The target was an AsnC family transcriptional regulator from Vibrio.

Target sequence: MEKVEEAGYIDGYRALLNRKKLGIQISSFTLITMGNHEEESTLPFEEFAKETEWIVMCHCISGGADYMVHLVAKDMDEFFERISSLRRIKGVSGLQSNISVKEIKSGTQMPLS

Starting antibody Fv, with each chain numbered sequentially: VH: EVQLQESGPSLVKPSQTLSLTCSVTGDSVSRHLRSWIRKFPGNKLEYMGYIRKSGSTYYHPSLKSRISITRDTSKNQYYLQLNSVTTEDTATYYCASYRHLVWGAGTTVTVSS VL: DIVLTQSPATLSVTPGDSVSLSCRASQSVHMYLHWYQQKSHESPRLLIKYATFRASGIPSRFSGSGSGTDFTLSINSVETEDFGMYFCQQLDELPYTFGGGTKLEIK

Folding the sequences together gives this model.
Amino acid sequence: MEKVEEAGYIDGYRALLNRKKLGIQISSFTLITMGNHEEESTLPFEEFAKETEWIVMCHCISGGADYMVHLVAKDMDEFFERISSLRRIKGVSGLQSNISVKEIKSGTQMPLS
Amino acid sequence: EVQLQESGPSLVKPSQTLSLTCSVTGDSVSRHLRSWIRKFPGNKLEYMGYIRKSGSTYYHPSLKSRISITRDTSKNQYYLQLNSVTTEDTATYYCASYRHLVWGAGTTVTVSS
Amino acid sequence: DIVLTQSPATLSVTPGDSVSLSCRASQSVHMYLHWYQQKSHESPRLLIKYATFRASGIPSRFSGSGSGTDFTLSINSVETEDFGMYFCQQLDELPYTFGGGTKLEIK
């Protein structure tokens, strides 16, 4: 009888539209270059990436850079703060950030999701 | 799961060479940076040095003239050699994995006549 | 060499109490500080890595905070198995160094 009114189901309202007005989520794909590849440098970076919630993906990549980091932020101020955190990690010698301007397809979905 | 186990003499005479072995299981000894750490009576800890994946070493400056860290990949072991010991080298010696931050059980070495 | 000063040297508490252990560095070590627990006749056990990250398998009652020169290990509601020695270690600058330890003992 009162299952619907036990209130867990009221959260589905788009009455929270003000959240969209309050924030623009920044998403970036940042290439990291390490000054050397010894464990004294690479391990702290990899552990930081593993443990940091706003880094949603990190890969060790082939090519000119050593890692690709997918990170998110609420706004540009937070984004610069987070990029600064990456730059300060021991052994980081280069950083190239590319902000996503339009998401065409999300890489986290499964087929038939 | 990485496990480390120290072995070697529990008593060494002054001026002799202290030789310890760390046996590694669950990982190749040459895949990661491998460390030696000692704990003196009174709970003072000293990071003695390490051997990198590349085979190059780092030694604490105060030990550099008397310490050697080597490894044998075929036995999956790495070694500490400390020359010209004195009673001040009495300590519990640990091998440690830098990457996993895991320590062996430790082996107590007394330097005494 | 970077000196790490731990305080207090001894902390006597009753199980159920919440406590904080201090580690202060003689210069900034940024986030490159680990916390270890060592019980009598056991090897050191990693609790917190890189100032704030709990190591795998460590109970949530342990937490780390701080950066730069001032670091804190917090234990919320101490349990009987928590008594022992606690050490901090910096890995920012060679030679890597340890604090002198804090002994957590039953009151």
């Amino acid at each position: 009888m009162e299952k619907v009114e036990e209130a867990g189901y009221i959260d589905g309202y788009r009455a929270l539209l003000n959240r969209k007005k309050l924030g623009i989520q920044i998403s970036s794909f940042t290439l990291i270059t390490m000054g050397n590849h010894e464990e004294e440098s690479t391990l702290p970076f990899e552990e930081f990436a593993k443990e940091t919630e706003w880094i949603v993906m990190c890969h060790c990549i082939s090519g000119g850079a050593d890692y690709m980091v997918h990170l998110v932020a609420k706004d540009m101020d937070e984004f610069f703060e987070r990029i600064s955190s990456l730059r300060r990690i021991k052994g980081v010698s280069g950083l190239q950030s590319n902000i996503s301007v339009k998401e065409i397809k999300s890489g986290t979905q499964m087929p038939l999701s | 799961e990485v496990q480390l186990q120290e072995s070697g003499p529990s008593l060494v005479k002054p001026s002799q060479t202290l030789s310890l072995t760390c046996s590694v299981t669950g990982d190749s000894v040459s895949r990661h940076l491998r460390s030696w750490i000692r704990k003196f009576p009174g709970n003072k800890l000293e990071y003695m040095g390490y051997i990198r994946k590349s085979g190059s070493t780092y030694y604490h400056p105060s030990l550099k003239s008397r310490i050697s860290i080597t490894r044998d990949t075929s036995k999956n072991q790495y070694y500490l050699q400390l020359n010209s010991v004195t009673t001040e080298d009495t300590a519990t010696y640990y091998c440690a994995s830098y990457r996993h931050l895991v320590w062996g059980a430790g082996t107590t070495v007394t330097v005494s006549s | 060499d970077i000196v790490l000063t731990q305080s207090p040297a001894t902390l006597s508490v009753t199980p159920g109490d919440s406590v904080s252990l201090s580690c202060r560095a003689s210069q900034s070590v940024h986030m490159y500080l680990h916390w270890y627990q060592q019980k009598s006749h056991e090897s050191p056990r990693l609790l917190i890595k890189y100032a704030t990250f709990r190591a795998s398998g460590i109970p949530s009652r342990f937490s780390g905070s701080g950066s730069g020169t001032d670091f804190t290990l917090s234990i919320n509601s101490v349990e009987t198995e928590d008594f022992g020695m606690y050490f901090c270690q910096q890995l920012d600058e060679l030679p890597y160094t340890f604090g002198g330890g804090t002994k957590l003992e039953i009151k």

Every structure and binding outcome here was a computer prediction, not a measurement.

## Trial 1: heavy 33

We begin with the replacement heavy L33N, in CDR-H1. The leucine lay against target Glu39 and Glu40, its backbone hydrogen-bonded to Glu39. Predicted binding was improved, and this variant became the parent, the best design so far and the basis for further changes. Asparagine kept the Glu39 contacts and hydrogen-bonded to Glu40, while heavy Tyr98 also reached Glu39. An amide probably suited that carboxylate better than a hydrocarbon did.

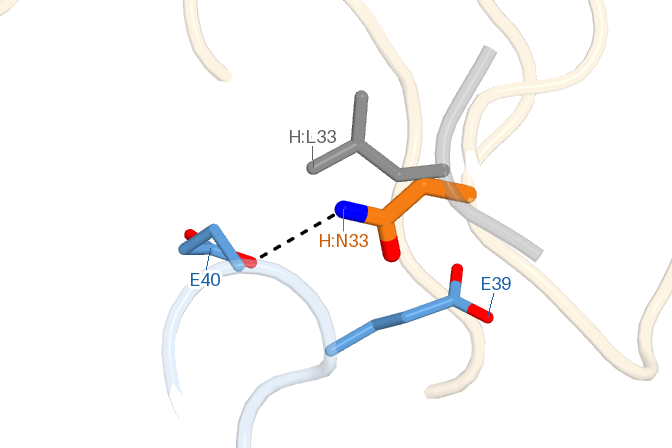
Heavy L33N beside target Glu39 and Glu40, with the old side chain gray, the new one orange and target residues blue. The close-ups each come from a single predicted structure, whose polar contacts are dashed; some don't hold up in repeat predictions, and the text doesn't count them.

## Trial 2: light 31

Next came light M31F, in CDR-L1, where methionine rested on target Phe48. Computed binding went down, so the parent stayed. The ring met target Ile89 instead. Light Asp92 gained a salt bridge to target Lys90, but heavy Arg99 lost one to target Glu39. In this setting, the losses apparently outweighed the gains.

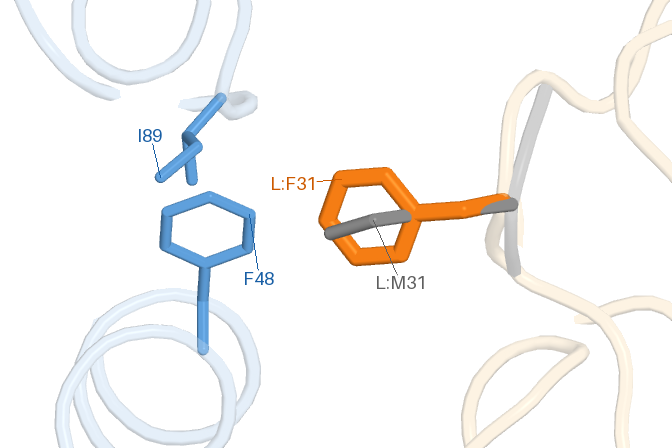
Light M31F with target Phe48 and Ile89.

## Trial 3: heavy 50, light 49, 50 and 96

This trial combined heavy Y50I with light K49R, Y50F and Y96E. Heavy Tyr50 hydrogen-bonded to target Glu40, which light Tyr96 only grazed. Light Lys49 formed salt bridges with target Glu47 and Glu51, and light Tyr50 leaned on target Pro44 and Glu47. The predicted effect was strongly negative, and no reliable binding geometry emerged. Removing a hydrogen bond and adding negative charge near Glu40 were plausible causes, though neither was isolated.

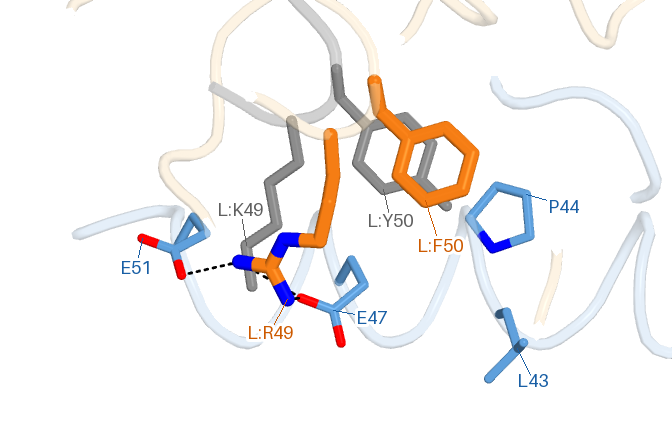
Light K49R and Y50F near target Pro44, Glu47 and Glu51.

## Trial 4: heavy 33, light 52, 55 and 92

Heavy N33Y came with light T52K, A55T and D92Y. Heavy Asn33 held target Glu39 and Glu40, and light Asp92 made a backbone hydrogen bond to target Lys90; the other two had no lasting contact. The variant was far inferior by the score, and its placement was uncertain. Tyrosine may have crowded the glutamates, but any of the four could have contributed.

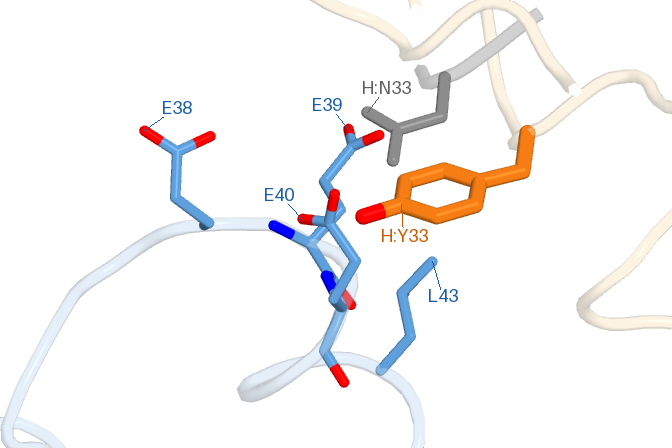
Heavy N33Y among target Glu38, Glu39, Glu40 and Leu43.

## Trial 5: light 49

Light K49D reversed the charge of the framework lysine that paired with target Glu47 and Glu51. Computed binding went down sharply. The complex could not be modelled with confidence, but aspartate would presumably have turned attraction into repulsion along this acidic helix.

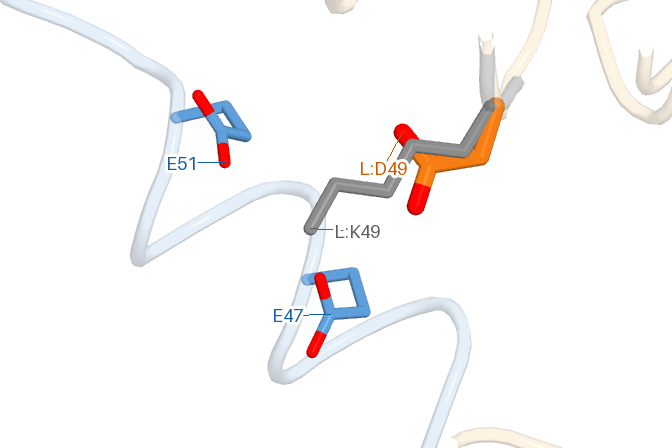
Light K49D laid onto the parent's pose, with target Glu47 and Glu51.

## Trial 6: heavy 33

What about a smaller polar residue in CDR-H1? Heavy N33S shortened the side chain that touched target Glu39 and hydrogen-bonded to Glu40. It was predicted to be severely damaging, leaving no trustworthy structure. Polarity alone seemed insufficient; serine perhaps lacked the reach of asparagine.

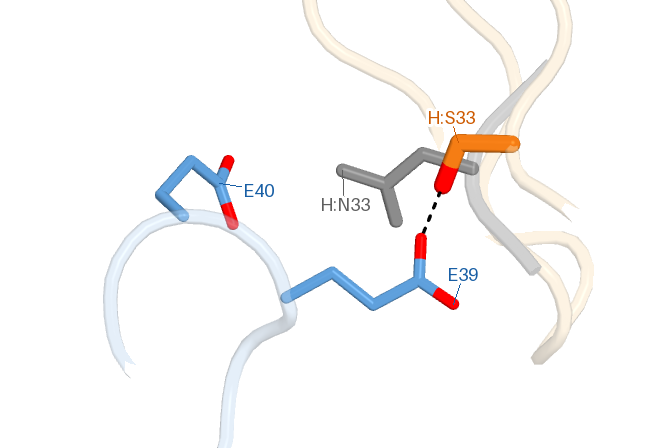
Heavy N33S beside target Glu39 and Glu40.

## Trial 7: heavy 52, 98 and 99, light 92

Here heavy R52I, Y98A and R99K joined light D92T. Heavy Arg52 formed a salt bridge with target Glu40, and heavy Arg99 did so with Glu39 and Glu46. Heavy Tyr98 covered target Glu39, Glu40 and Leu43, while light Asp92 bonded to target Lys90. Predicted binding was greatly reduced, and the new contacts were unresolved. Losing a positive charge and a ring together probably stripped support from the glutamate cluster.

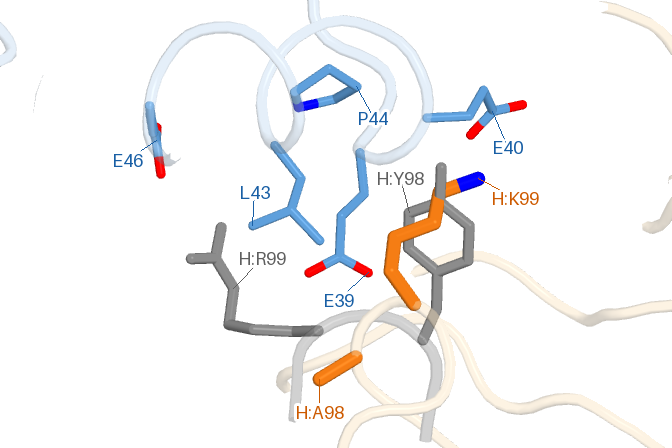
Heavy R99K and Y98A laid onto the parent's pose, near target Glu39, Glu40, Leu43 and Glu46.

## Trial 8: heavy 50 and 54, light 53 and 92

The next set was heavy Y50W and S54G with light F53Y and D92R. Heavy Tyr50 bonded to target Glu40, and heavy Ser54 brushed Glu38. Light Phe53 lay on target Glu51, and light Asp92 engaged Lys90. The predicted effect was heavily negative, with no dependable pose. Arginine might have repelled Lys90, or tryptophan might have fitted poorly beside Glu40.

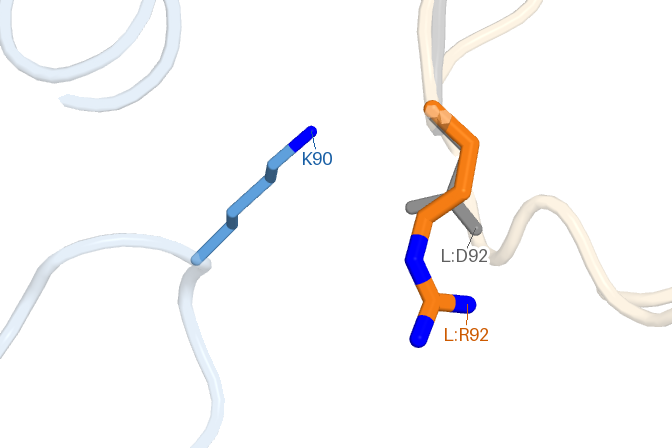
Light D92R laid onto the parent's pose, with target Lys90.

## Trial 9: heavy 98, light 32

Heavy Y98T and light Y32W changed two tyrosines. The first contacted target Glu39, Glu40 and Leu43; the second touched target Pro44 and Lys90 and hydrogen-bonded to that lysine's backbone. Computed binding fell steeply, and the antibody's position became unclear. Threonine may have left a gap, while tryptophan may have disturbed the hydrogen bond.

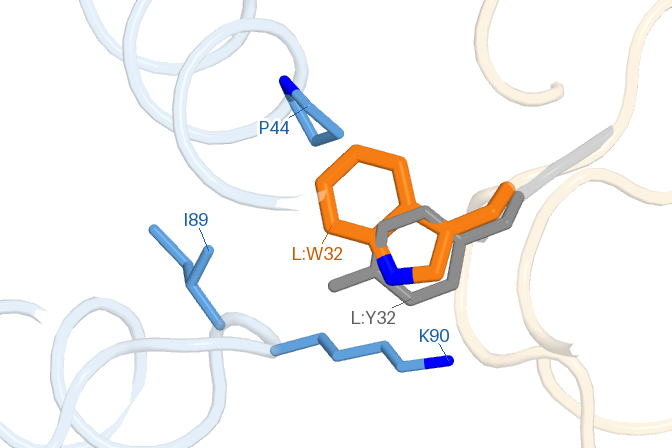
Light Y32W near target Pro44, Ile89 and Lys90.

## Trial 10: light 49 and 50

Light K49Y and Y50N altered neighbours: the lysine paired with target Glu47 and Glu51, and the tyrosine sat against Pro44 and Glu47. The pair was predicted to be highly damaging. No convincing complex remained, possibly because charge pairing and ring packing were removed from the same helix.

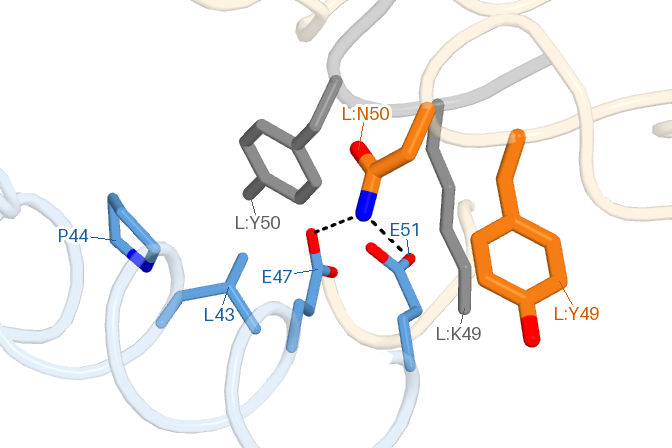
Light K49Y and Y50N with target Pro44, Glu47 and Glu51.

## Trial 11: heavy 98, light 30, 31 and 94

Heavy Y98F was combined with light H30G, M31F and L94N. Heavy Tyr98 lay across target Glu39, Glu40 and Leu43, and light Met31 touched target Phe48; light His30 and Leu94 had no regular target partner. The variant was superior by the score, and all four replacements entered the parent.

Heavy Phe98 only skimmed the tyrosine's former partners. Light Phe31, however, met both target Phe48 and Ile89, light Phe53 also reached Phe48, and light Asp92 gained a salt bridge to target Lys90. Better packing around Phe48 may have helped. Since M31F alone had been unfavorable, its companions seemed to matter.

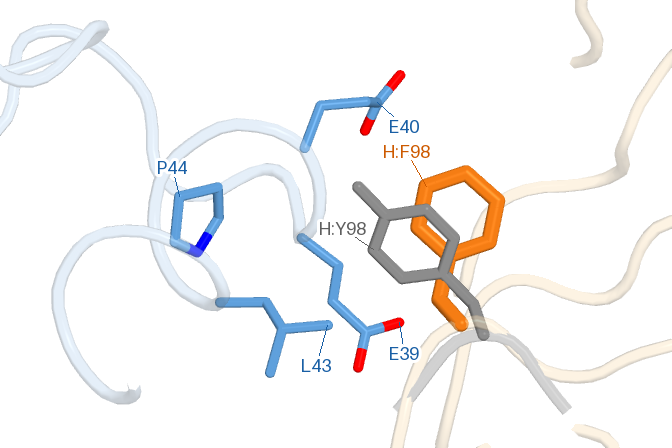
Heavy Y98F with target Glu39, Glu40, Leu43 and Pro44.

## Trial 12: light 50

Light Y50V removed the CDR-L2 ring that rested on target Pro44 and Glu47. Predicted binding was much reduced. Valine made no persistent target contact, light Phe53 left target Phe48, and light Asp92 lost its salt bridge to target Lys90. The ring probably supported the surrounding interface too.

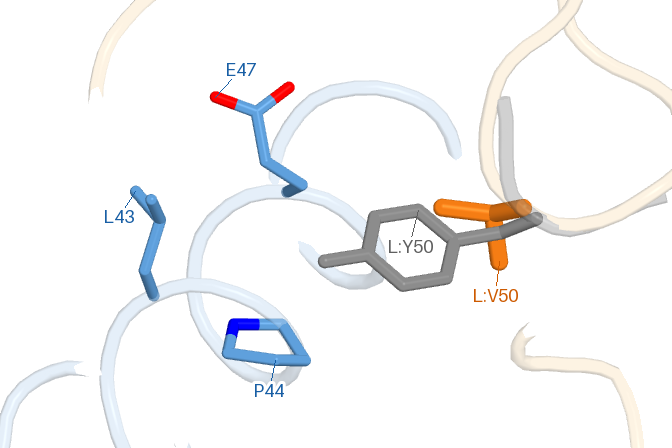
Light Y50V near target Leu43, Pro44 and Glu47.

## Trial 13: heavy 34 and 101

Heavy R34W and L101G changed residues in CDR-H1 and CDR-H3, neither consistently touching the target. The pair was predicted to be advantageous and was carried forward. Neither new residue made steady contact either. Heavy Phe98 settled onto target Glu39 and Leu43, and heavy Arg99 onto Glu39, while light Lys49 let go of target Glu51. The loops may have shifted, but direct contacts did not explain the gain.

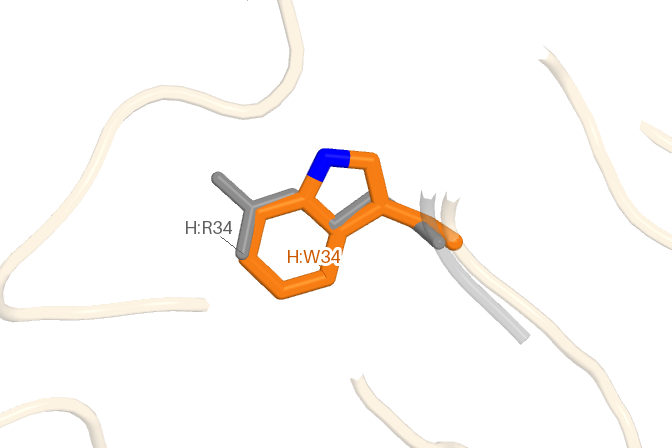
Heavy R34W, with no target residue near enough to draw.

## Trial 14: heavy 52, light 31, 32 and 96

Heavy R52P accompanied light F31W, Y32D and Y96E. Heavy Arg52 engaged target Glu38 and Glu40. On the light chain, Phe31 touched target Phe48, Tyr32 held target Pro44 and Lys90, and Tyr96 grazed target Glu40. Computed binding dropped a long way, without a credible pose. Removing a salt bridge and adding two carboxylates probably clashed with this acidic surface.

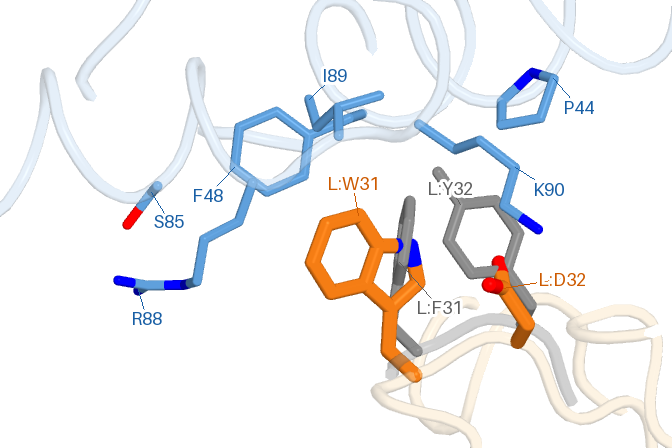
Light F31W and Y32D laid onto the parent's pose, near target Pro44, Phe48, Ile89 and Lys90.

## Trial 15: light 32

Light Y32F took the hydroxyl from the tyrosine that contacted target Pro44 and hydrogen-bonded to the backbone of Lys90. The predicted effect was strongly negative, and the contacts could no longer be assigned. Because the ring was retained, the missing hydrogen bond was the likeliest explanation.

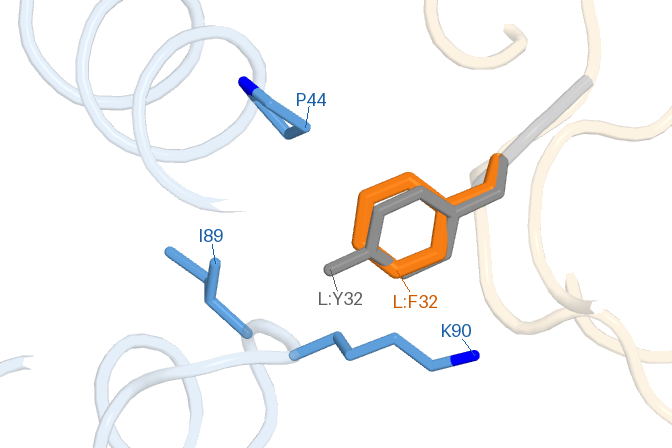
Light Y32F laid onto the parent's pose, with target Pro44, Ile89 and Lys90.

## Trial 16: light 49 and 93

Light K49Y was paired with light E93R. The lysine formed a salt bridge with target Glu47, and the glutamate scarcely reached target Lys90. The variant was far inferior by the score. Light Tyr49 touched Glu47 and hydrogen-bonded to target Glu51, while light Arg93 stayed marginal. Heavy His32 and Phe98 lost packing against the target's glutamates, although heavy Asn33 gained some. The lost salt bridge, or positive charge near Lys90, may have been responsible.

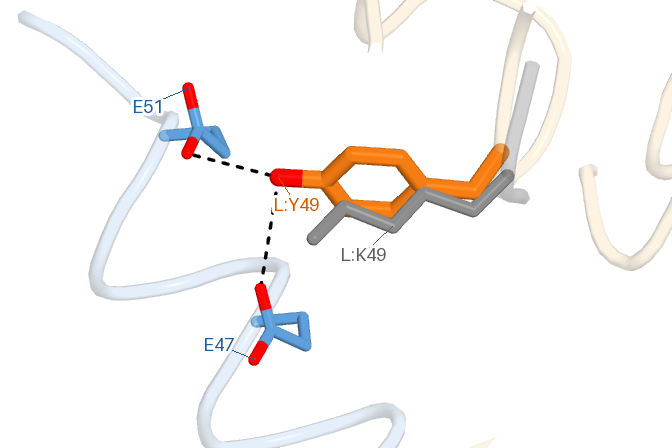
Light K49Y beside target Glu47 and Glu51.

## The resulting design

The best design came from trial 13, carrying heavy L33N, R34W, Y98F and L101G with light H30G, M31F and L94N. Its predicted binding was far above that of the start, and its interface was modelled with moderate confidence.

Final sequence: VH: EVQLQESGPSLVKPSQTLSLTCSVTGDSVSRHNWSWIRKFPGNKLEYMGYIRKSGSTYYHPSLKSRISITRDTSKNQYYLQLNSVTTEDTATYYCASFRHGVWGAGTTVTVSS VL: DIVLTQSPATLSVTPGDSVSLSCRASQSVGFYLHWYQQKSHESPRLLIKYATFRASGIPSRFSGSGSGTDFTLSINSVETEDFGMYFCQQLDENPYTFGGGTKLEIK

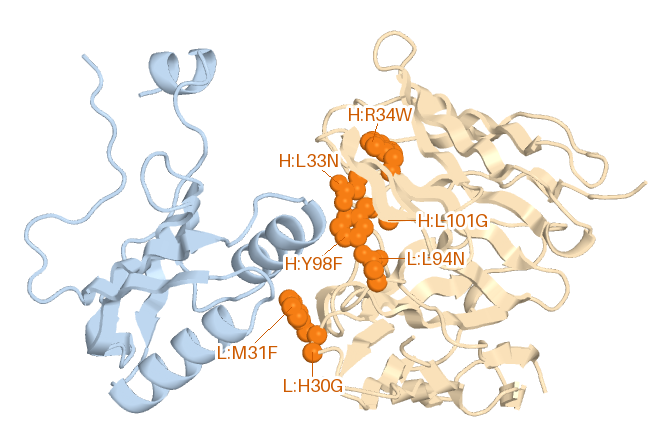
The final complex, with the target pale blue, the binder pale orange and side chains changed from the start as orange spheres.

So what did this target want? Around target Glu38, Glu39 and Glu40, the predictions favored hydrogen bonds and positive charge, supplied by heavy His32, Asn33, Tyr50, Arg52 and Arg99, with a ring at heavy 98 extending to target Leu43. The clearest evidence there was at heavy 33, where asparagine surpassed leucine and serine.

On the light chain, they favored lysine at 49 facing target Glu47, tyrosine at 50 against target Pro44, and tyrosine at 32 with its hydroxyl available to the backbone of target Lys90. Light Phe31 and Phe53 on target Phe48, and light Asp92 beside Lys90, completed the surface, though their support came only from combinations, as did that for heavy Trp34 and Gly101.

The predictions argued against placing acids opposite the target's glutamates, shrinking the contacting rings, or giving up the hydrogen bonds of heavy Asn33 and light Tyr32.